Engineer: What surface does this minibinder cover?

Analyst: It covers a helix face and neighbouring strand and loops on a GAF domain-containing protein from Variovorax. All structures and outcomes here are computed predictions, with no laboratory measurement behind them.

Engineer: The target sequence is: MPQTIEALLADQGAQAVLAYLNARVPHRYTGIYKIRSDLVTSLYLHDKQGELIPENIAVVPFEASICPFVLRDGWFRTDDSSVDERFATHPGRDYTISYHGVPLLNASGAVAGTLCHFNFTAVPLPDDEFELLHQAALSLQVKLADVLG

The 94-residue starting binder is: SPEVDSMIKDLIAALQIVINYIKRMGDRVPLWTFKIAIKEAINRLKSIAEKDPKMEKIYKKYKKRFKKLRDQDEIDLEGLIRTLEDLVRDIEAL

Structure prediction before any mutation:
Amino acid sequence: MPQTIEALLADQGAQAVLAYLNARVPHRYTGIYKIRSDLVTSLYLHDKQGELIPENIAVVPFEASICPFVLRDGWFRTDDSSVDERFATHPGRDYTISYHGVPLLNASGAVAGTLCHFNFTAVPLPDDEFELLHQAALSLQVKLADVLG
Amino acid sequence: SPEVDSMIKDLIAALQIVINYIKRMGDRVPLWTFKIAIKEAINRLKSIAEKDPKMEKIYKKYKKRFKKLRDQDEIDLEGLIRTLEDLVRDIEAL
Repeated sequence: MPQTIEALLADQGAQAVLAYLNARVPHRYTGIYKIRSDLVTSLYLHDKQGELIPENIAVVPFEASICPFVLRDGWFRTDDSSVDERFATHPGRDYTISYHGVPLLNASGAVAGTLCHFNFTAVPLPDDEFELLHQAALSLQVKLADVLG
Repeated sequence: SPEVDSMIKDLIAALQIVINYIKRMGDRVPLWTFKIAIKEAINRLKSIAEKDPKMEKIYKKYKKRFKKLRDQDEIDLEGLIRTLEDLVRDIEAL
């Protein structure tokens, strides 16, 4: 039986969970972001290519991020934002092209962050991998409660 | 055991967060949240019950209750909240 996300998180921490999730999908990045007023900042970020993280994905303005969709709808998926009508006027439309994300909740049940896969070109995410993101978020939000505030 | 105690503590925390989210969102709770919450509650209870016989009765009781919620034609958010709250109370009463 594969090790559970819970067990992996307990044994090796959040960064290891991101690496595990990322290894299963073609997306370049898997990350944990926190909403900090008008900014969304990476708490943990896995780059499949292992390069220095660009500033413009380390810290993103809230309105240019996917977070408004996640707050409103409780999840968000797009394989290709450049052809997605929901992004018609969105500032991030042509930059982070593929995004698949779920909320990270604080103790009061408010959306305080996101767990996501994203990529600079269009890639799909199978439903079972999106389900796995939701499962991971349920464990991560408990472990990260102090930082999610 | 310390491992089982930690698993139970984490489950209670996870359930309380989900309960709070559903109460905050009301009718806006996505279908994904409903389905994943049920699936995770059953899976975590099963894992704990495999390691702690005291949890076997709780697992069987709530697996049945969650199956009824999952199998309904319409989403019953009040029923889900009640079931999750009852589960937390039963675990804490052990």

How do they meet?

Analyst: On the binder's first helix, I17 and Y21 rest against target L105, while N20 and R24 hydrogen-bond to the target loop at A107 and S108. On its second helix, W32 lies against target W75, F130, E131 and H134. Each mutant is built on and compared with the incumbent, the best design so far.

Engineer: What's the likely effect of Y21D with E40G?

Analyst: Likely a large loss in binding, so the starting design stays. Binder Y21 covers target L105 and G109, and binder E40 leans on target L138. The mutant cannot be placed reliably. Aspartate may put a charge against a nonpolar patch, and glycine may loosen the second helix, but their effects cannot be separated.

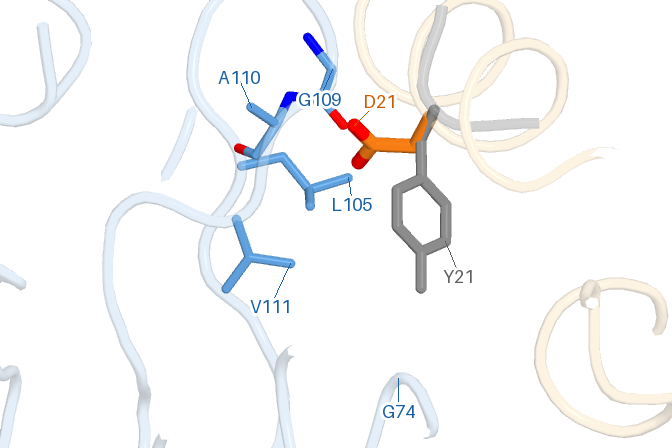
Y21D laid onto the earlier design's pose, with the old side chain gray, the new one orange, and target residues including L105 and G109 blue. The close-ups each come from a single predicted structure, whose polar contacts are dashed; the text counts only contacts that most of the models share.

Engineer: How do F34L and R44Q affect recognition of the target?

Analyst: Predicted recognition improves, and this mutant becomes the incumbent. The contacts don't explain why. Binder R44 gives up a salt bridge to target E6 and a hydrogen bond to target S139, leaving a glutamine that only grazes E6. Binder A13 eases off target V142, and neither residue at binder position 34 holds a lasting contact.

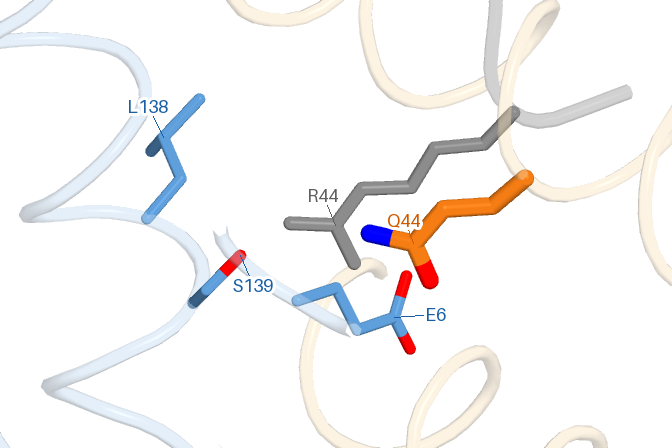
R44Q beside target E6, L138 and S139.

Engineer: Estimate whether D10Y with I36L improves, impairs or maintains binding.

Analyst: It likely impairs binding, and both are dropped. Binder position 10 trades a salt bridge with target K143 for a hydrogen bond to target S139. Binder L36 keeps isoleucine's contacts and adds target L138. The lost charge pair may outweigh these additions, though neither replacement appears alone.

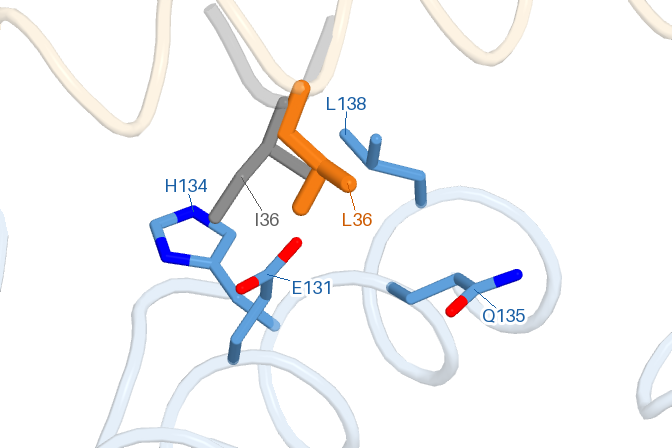
I36L among target E131, H134, Q135 and L138.

Engineer: Suppose R24V is present. Is this a poorer binder?

Analyst: Yes, it is predicted to be poorer, so R24 stays. The arginine hydrogen-bonds to target S108 and lies against target A110, whereas valine just brushes S108. Valine is short and has no side-chain donor, which suggests this loop rewards reach and polarity.

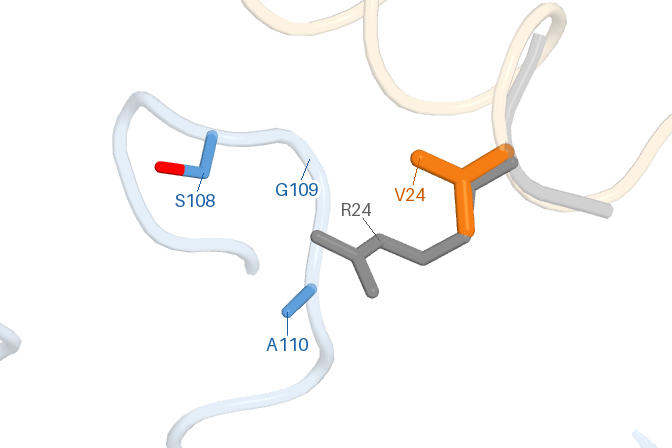
R24V beside target S108, G109 and A110.

Engineer: Is Y21T with Q44F expected to increase affinity?

Analyst: No; a large decrease is expected, and the incumbent stands. No dependable bound arrangement emerges. Binder Q44 has little contact to lose, while binder Y21 sits on target L105 and G109. Removing that ring is the likelier cause, although the phenylalanine may contribute.

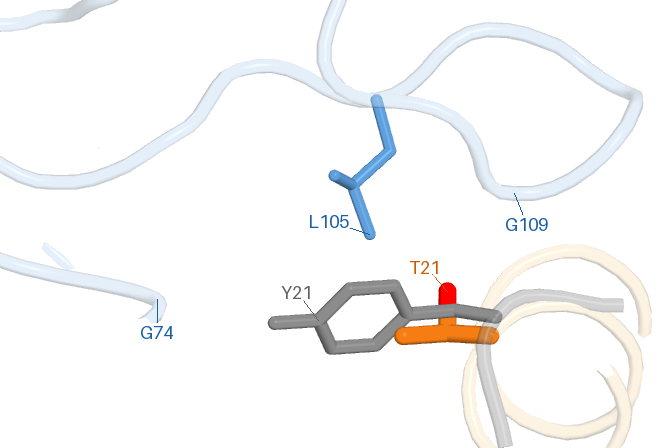
Y21T near target G74, L105 and G109.

Engineer: What's the likely effect of I17W with R24G?

Analyst: Likely a large loss in binding, and neither is kept. Binder I17 fits against target L105 and Q141, where tryptophan may be too bulky, and glycine removes the side chain that bonds to target S108. The mutant's placement is too uncertain to confirm either explanation.

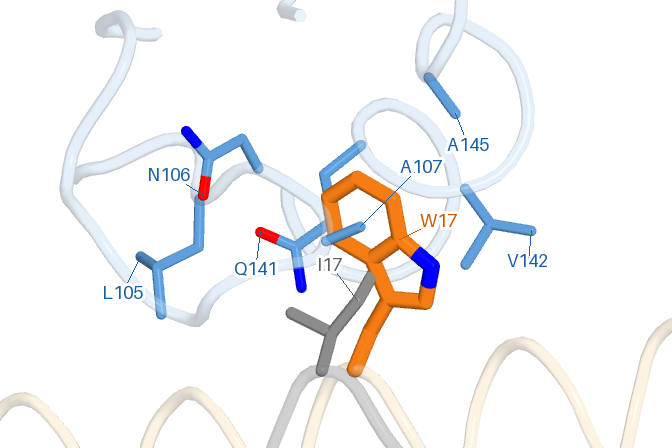
I17W among target residues including L105, Q141 and V142.

Engineer: What happens to recognition with S6D and R24V together?

Analyst: Modelled recognition suffers, leaving the incumbent in place. Binder position 6 has no stable target contact before or after, and valine again gives up the hydrogen bond to target S108. This resembles R24V alone, with no sign that the aspartate compensates.

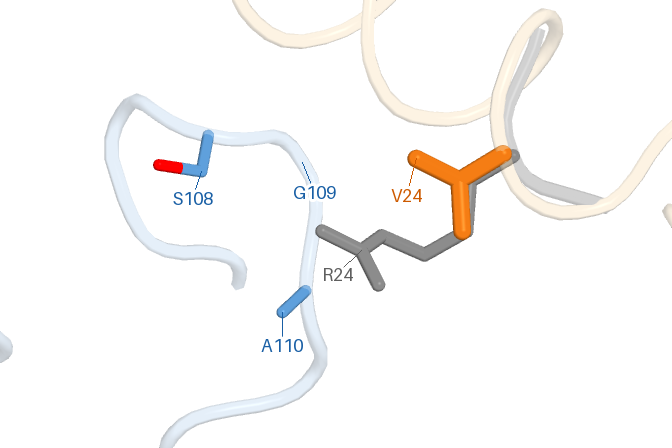
R24V with target S108, G109 and A110.

Engineer: Does N20I improve, impair or maintain binding?

Analyst: It likely impairs binding severely, so N20 remains. The asparagine hydrogen-bonds to the backbone of target A107 and rests on target S108. Isoleucine cannot make that bond and touches target G109 instead. Binder I17, Y21 and R24 also lose contacts, suggesting that this small polar side chain positions the helix along the loop.

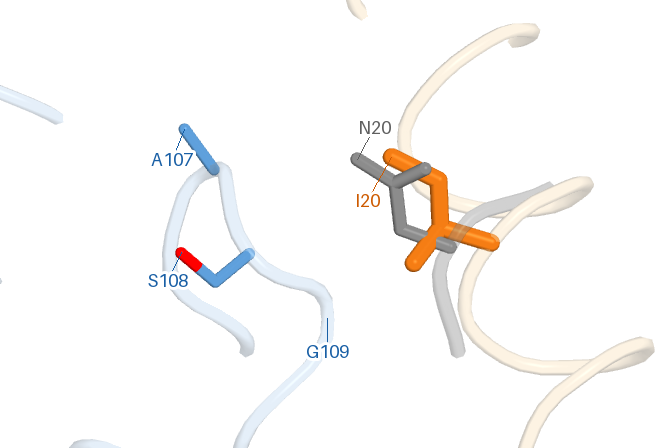
N20I beside target A107, S108 and G109.

Engineer: Suppose the binder carries R28K. Does it become poorer?

Analyst: No, it is predicted to be about as good as before, and the incumbent is retained. In this binder loop, arginine skims target R72 and lysine skims target D73. Keeping the charge at such a marginal contact plausibly changes little.

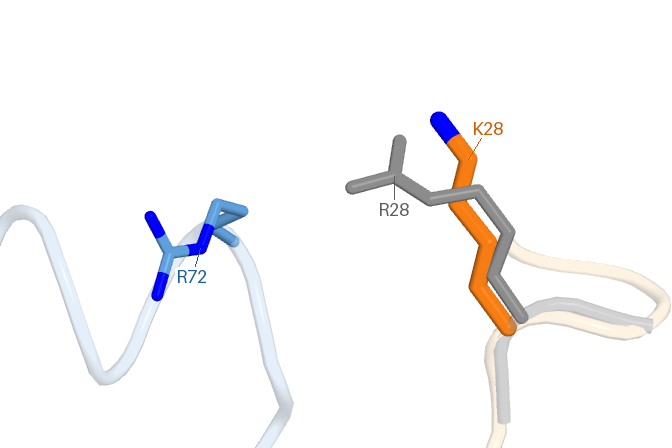
R28K near target R72.

Engineer: Are I36V and E40D expected to raise affinity?

Analyst: No; no real change is expected, and they are not carried forward. Binder V36 still meets target E131, H134 and Q135. Binder D40 still meets target L138, though it sits near the like charge of target E6. Shorter side chains of similar chemistry seem able to preserve this packing.

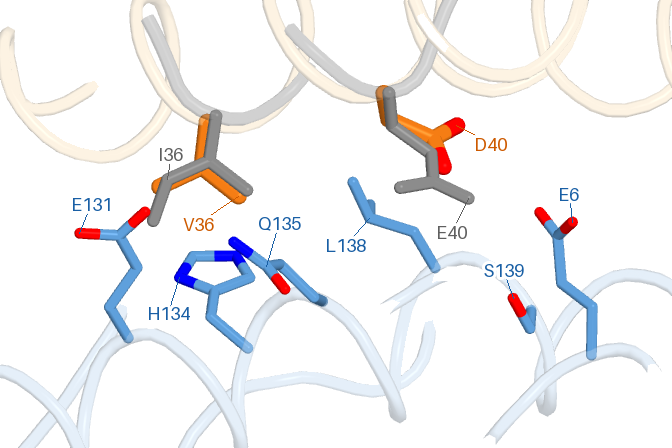
I36V and E40D with target residues including E6, E131, H134 and L138.

Engineer: What's the likely effect of P30L?

Analyst: Likely a loss in binding, so proline stays. Binder P30 lies against target W75, whereas leucine shifts to target D73 and G74, and binder Y21 loses touch with target G109. Proline's rigidity may help shape the binder loop between the helices.

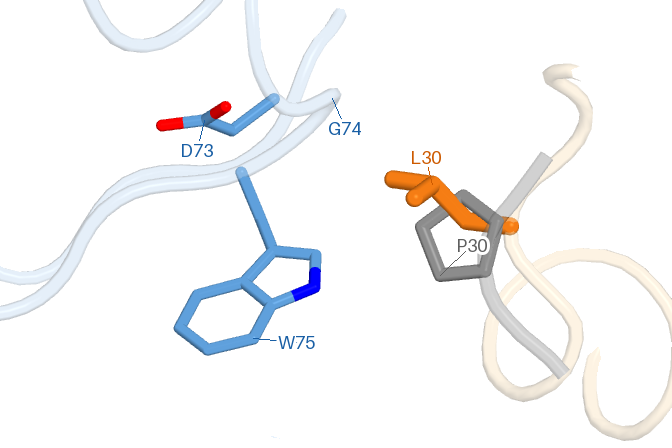
P30L beside target D73, G74 and W75.

Engineer: How does recognition respond to A13L with M25R?

Analyst: Recognition is predicted to improve, making this the incumbent. Binder L13 settles onto target V142, which alanine scarcely reaches. Binder R25 hydrogen-bonds to the backbone of target L71 and R72, which methionine only brushes, and binder R24 gains contact with target G109. Leucine suits a nonpolar neighbour and arginine suits exposed carbonyls, so either or both could be responsible.

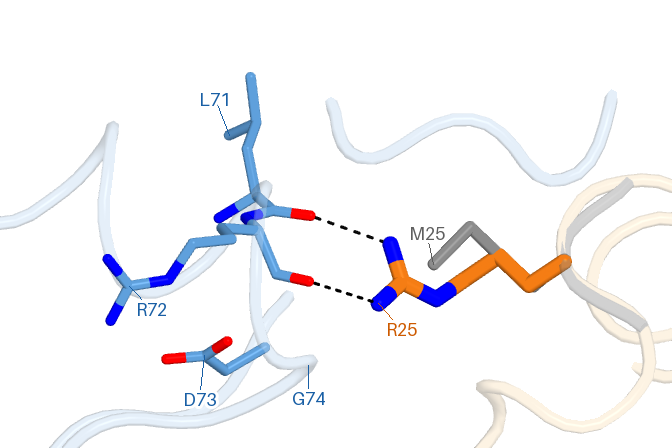
M25R beside target L71, R72, D73 and G74.

Engineer: Estimate what A14Y with R25N does to binding.

Analyst: It likely impairs binding, and the pair is discarded. Binder Y14 adds packing against target L138 and V142, but binder N25 loses arginine's backbone bonds, and binder R24 stops bonding to target S108. Asparagine may be too short, or the tyrosine may displace the helix.

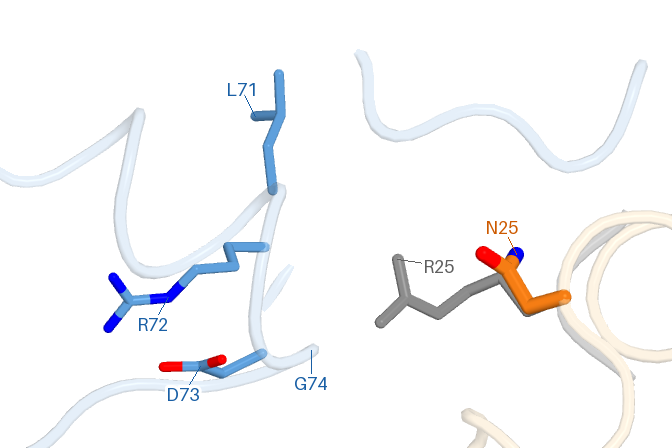
R25N near target L71, R72, D73 and G74.

Engineer: Suppose N20T and Y21A are present. Is the binder poorer?

Analyst: Yes, far poorer in the prediction, so the incumbent holds. Binder T20 touches target S108 and G109 but lacks the bond to target A107. Binder A21 hardly reaches target L105, and binder R24 loses its bonds to target S108. The grip on this loop appears interdependent, though neither replacement is isolated.

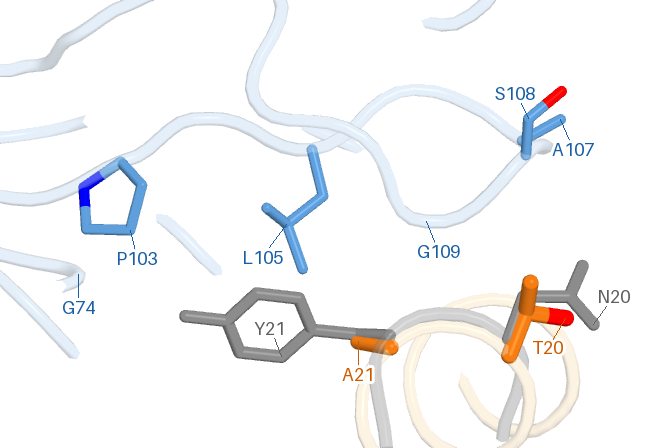
N20T and Y21A with target residues including L105, A107, S108 and G109.

Engineer: Is T33Q expected to increase affinity?

Analyst: Yes, an increase is expected, and the mutant becomes the incumbent. Glutamine keeps threonine's contact with target H134 and adds a hydrogen bond to the backbone of target G74, probably through its longer reach. Binder R25 gains a bond to the backbone of target D73, and binder E40 one to target Q135. These apparently outweigh the lost contacts of binder Y21, P30 and K39 with target G109, W75 and E131, respectively.

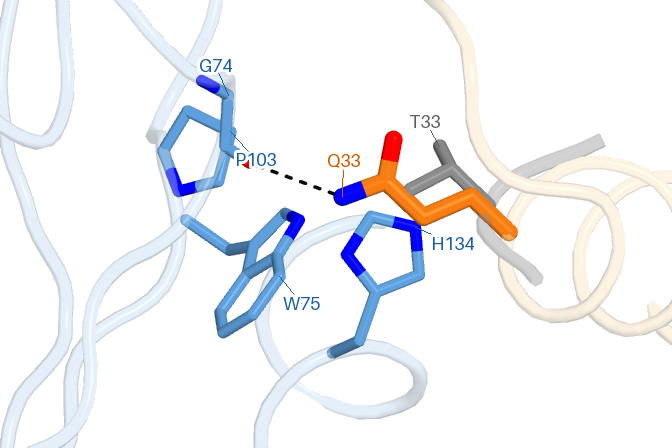
T33Q among target G74, W75, P103 and H134.

Engineer: Which design is best overall?

Analyst: The one carrying A13L, M25R, T33Q, F34L and R44Q, which has a confidently modelled interface and is predicted to bind far better than the start.

Its sequence is: SPEVDSMIKDLILALQIVINYIKRRGDRVPLWQLKIAIKEAINQLKSIAEKDPKMEKIYKKYKKRFKKLRDQDEIDLEGLIRTLEDLVRDIEAL

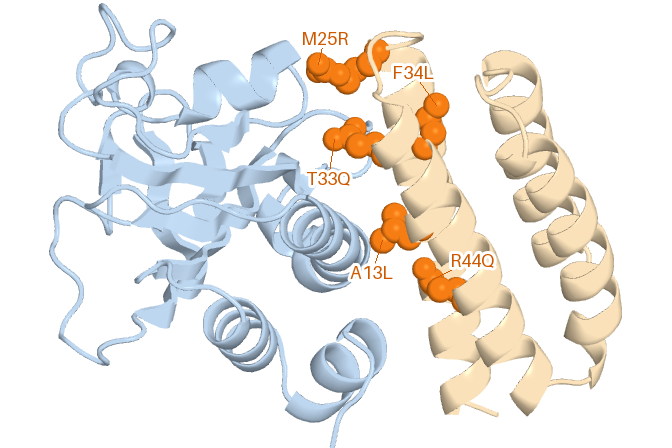
The whole final complex, with the target pale blue, the binder pale orange, and side chains that differ from the start as orange spheres.

Engineer: What does this target want from a binder?

Analyst: The predictions favor hydrogen bonds to its loops and exposed backbone, alongside nonpolar packing. On the binder, that means asparagine at 20 and arginine at 24 for target A107 and S108, and long donors, R25 and Q33, for the target backbone from L71 to G74. Binder I17 and aromatic Y21 cover target L105, while binder L13 covers target V142. Binder W32 makes broad contact but is never varied, and binder positions 36 and 40 tolerate conservative shortening together.

The predictions disfavor N20I most among single replacements, followed by R24V and P30L. Every mutant lacking Y21 fares far worse, as does the one with tryptophan at 17, although each carries a second replacement. Extra packing is not favored where it comes with the loss of hydrogen bonds to the target's loops.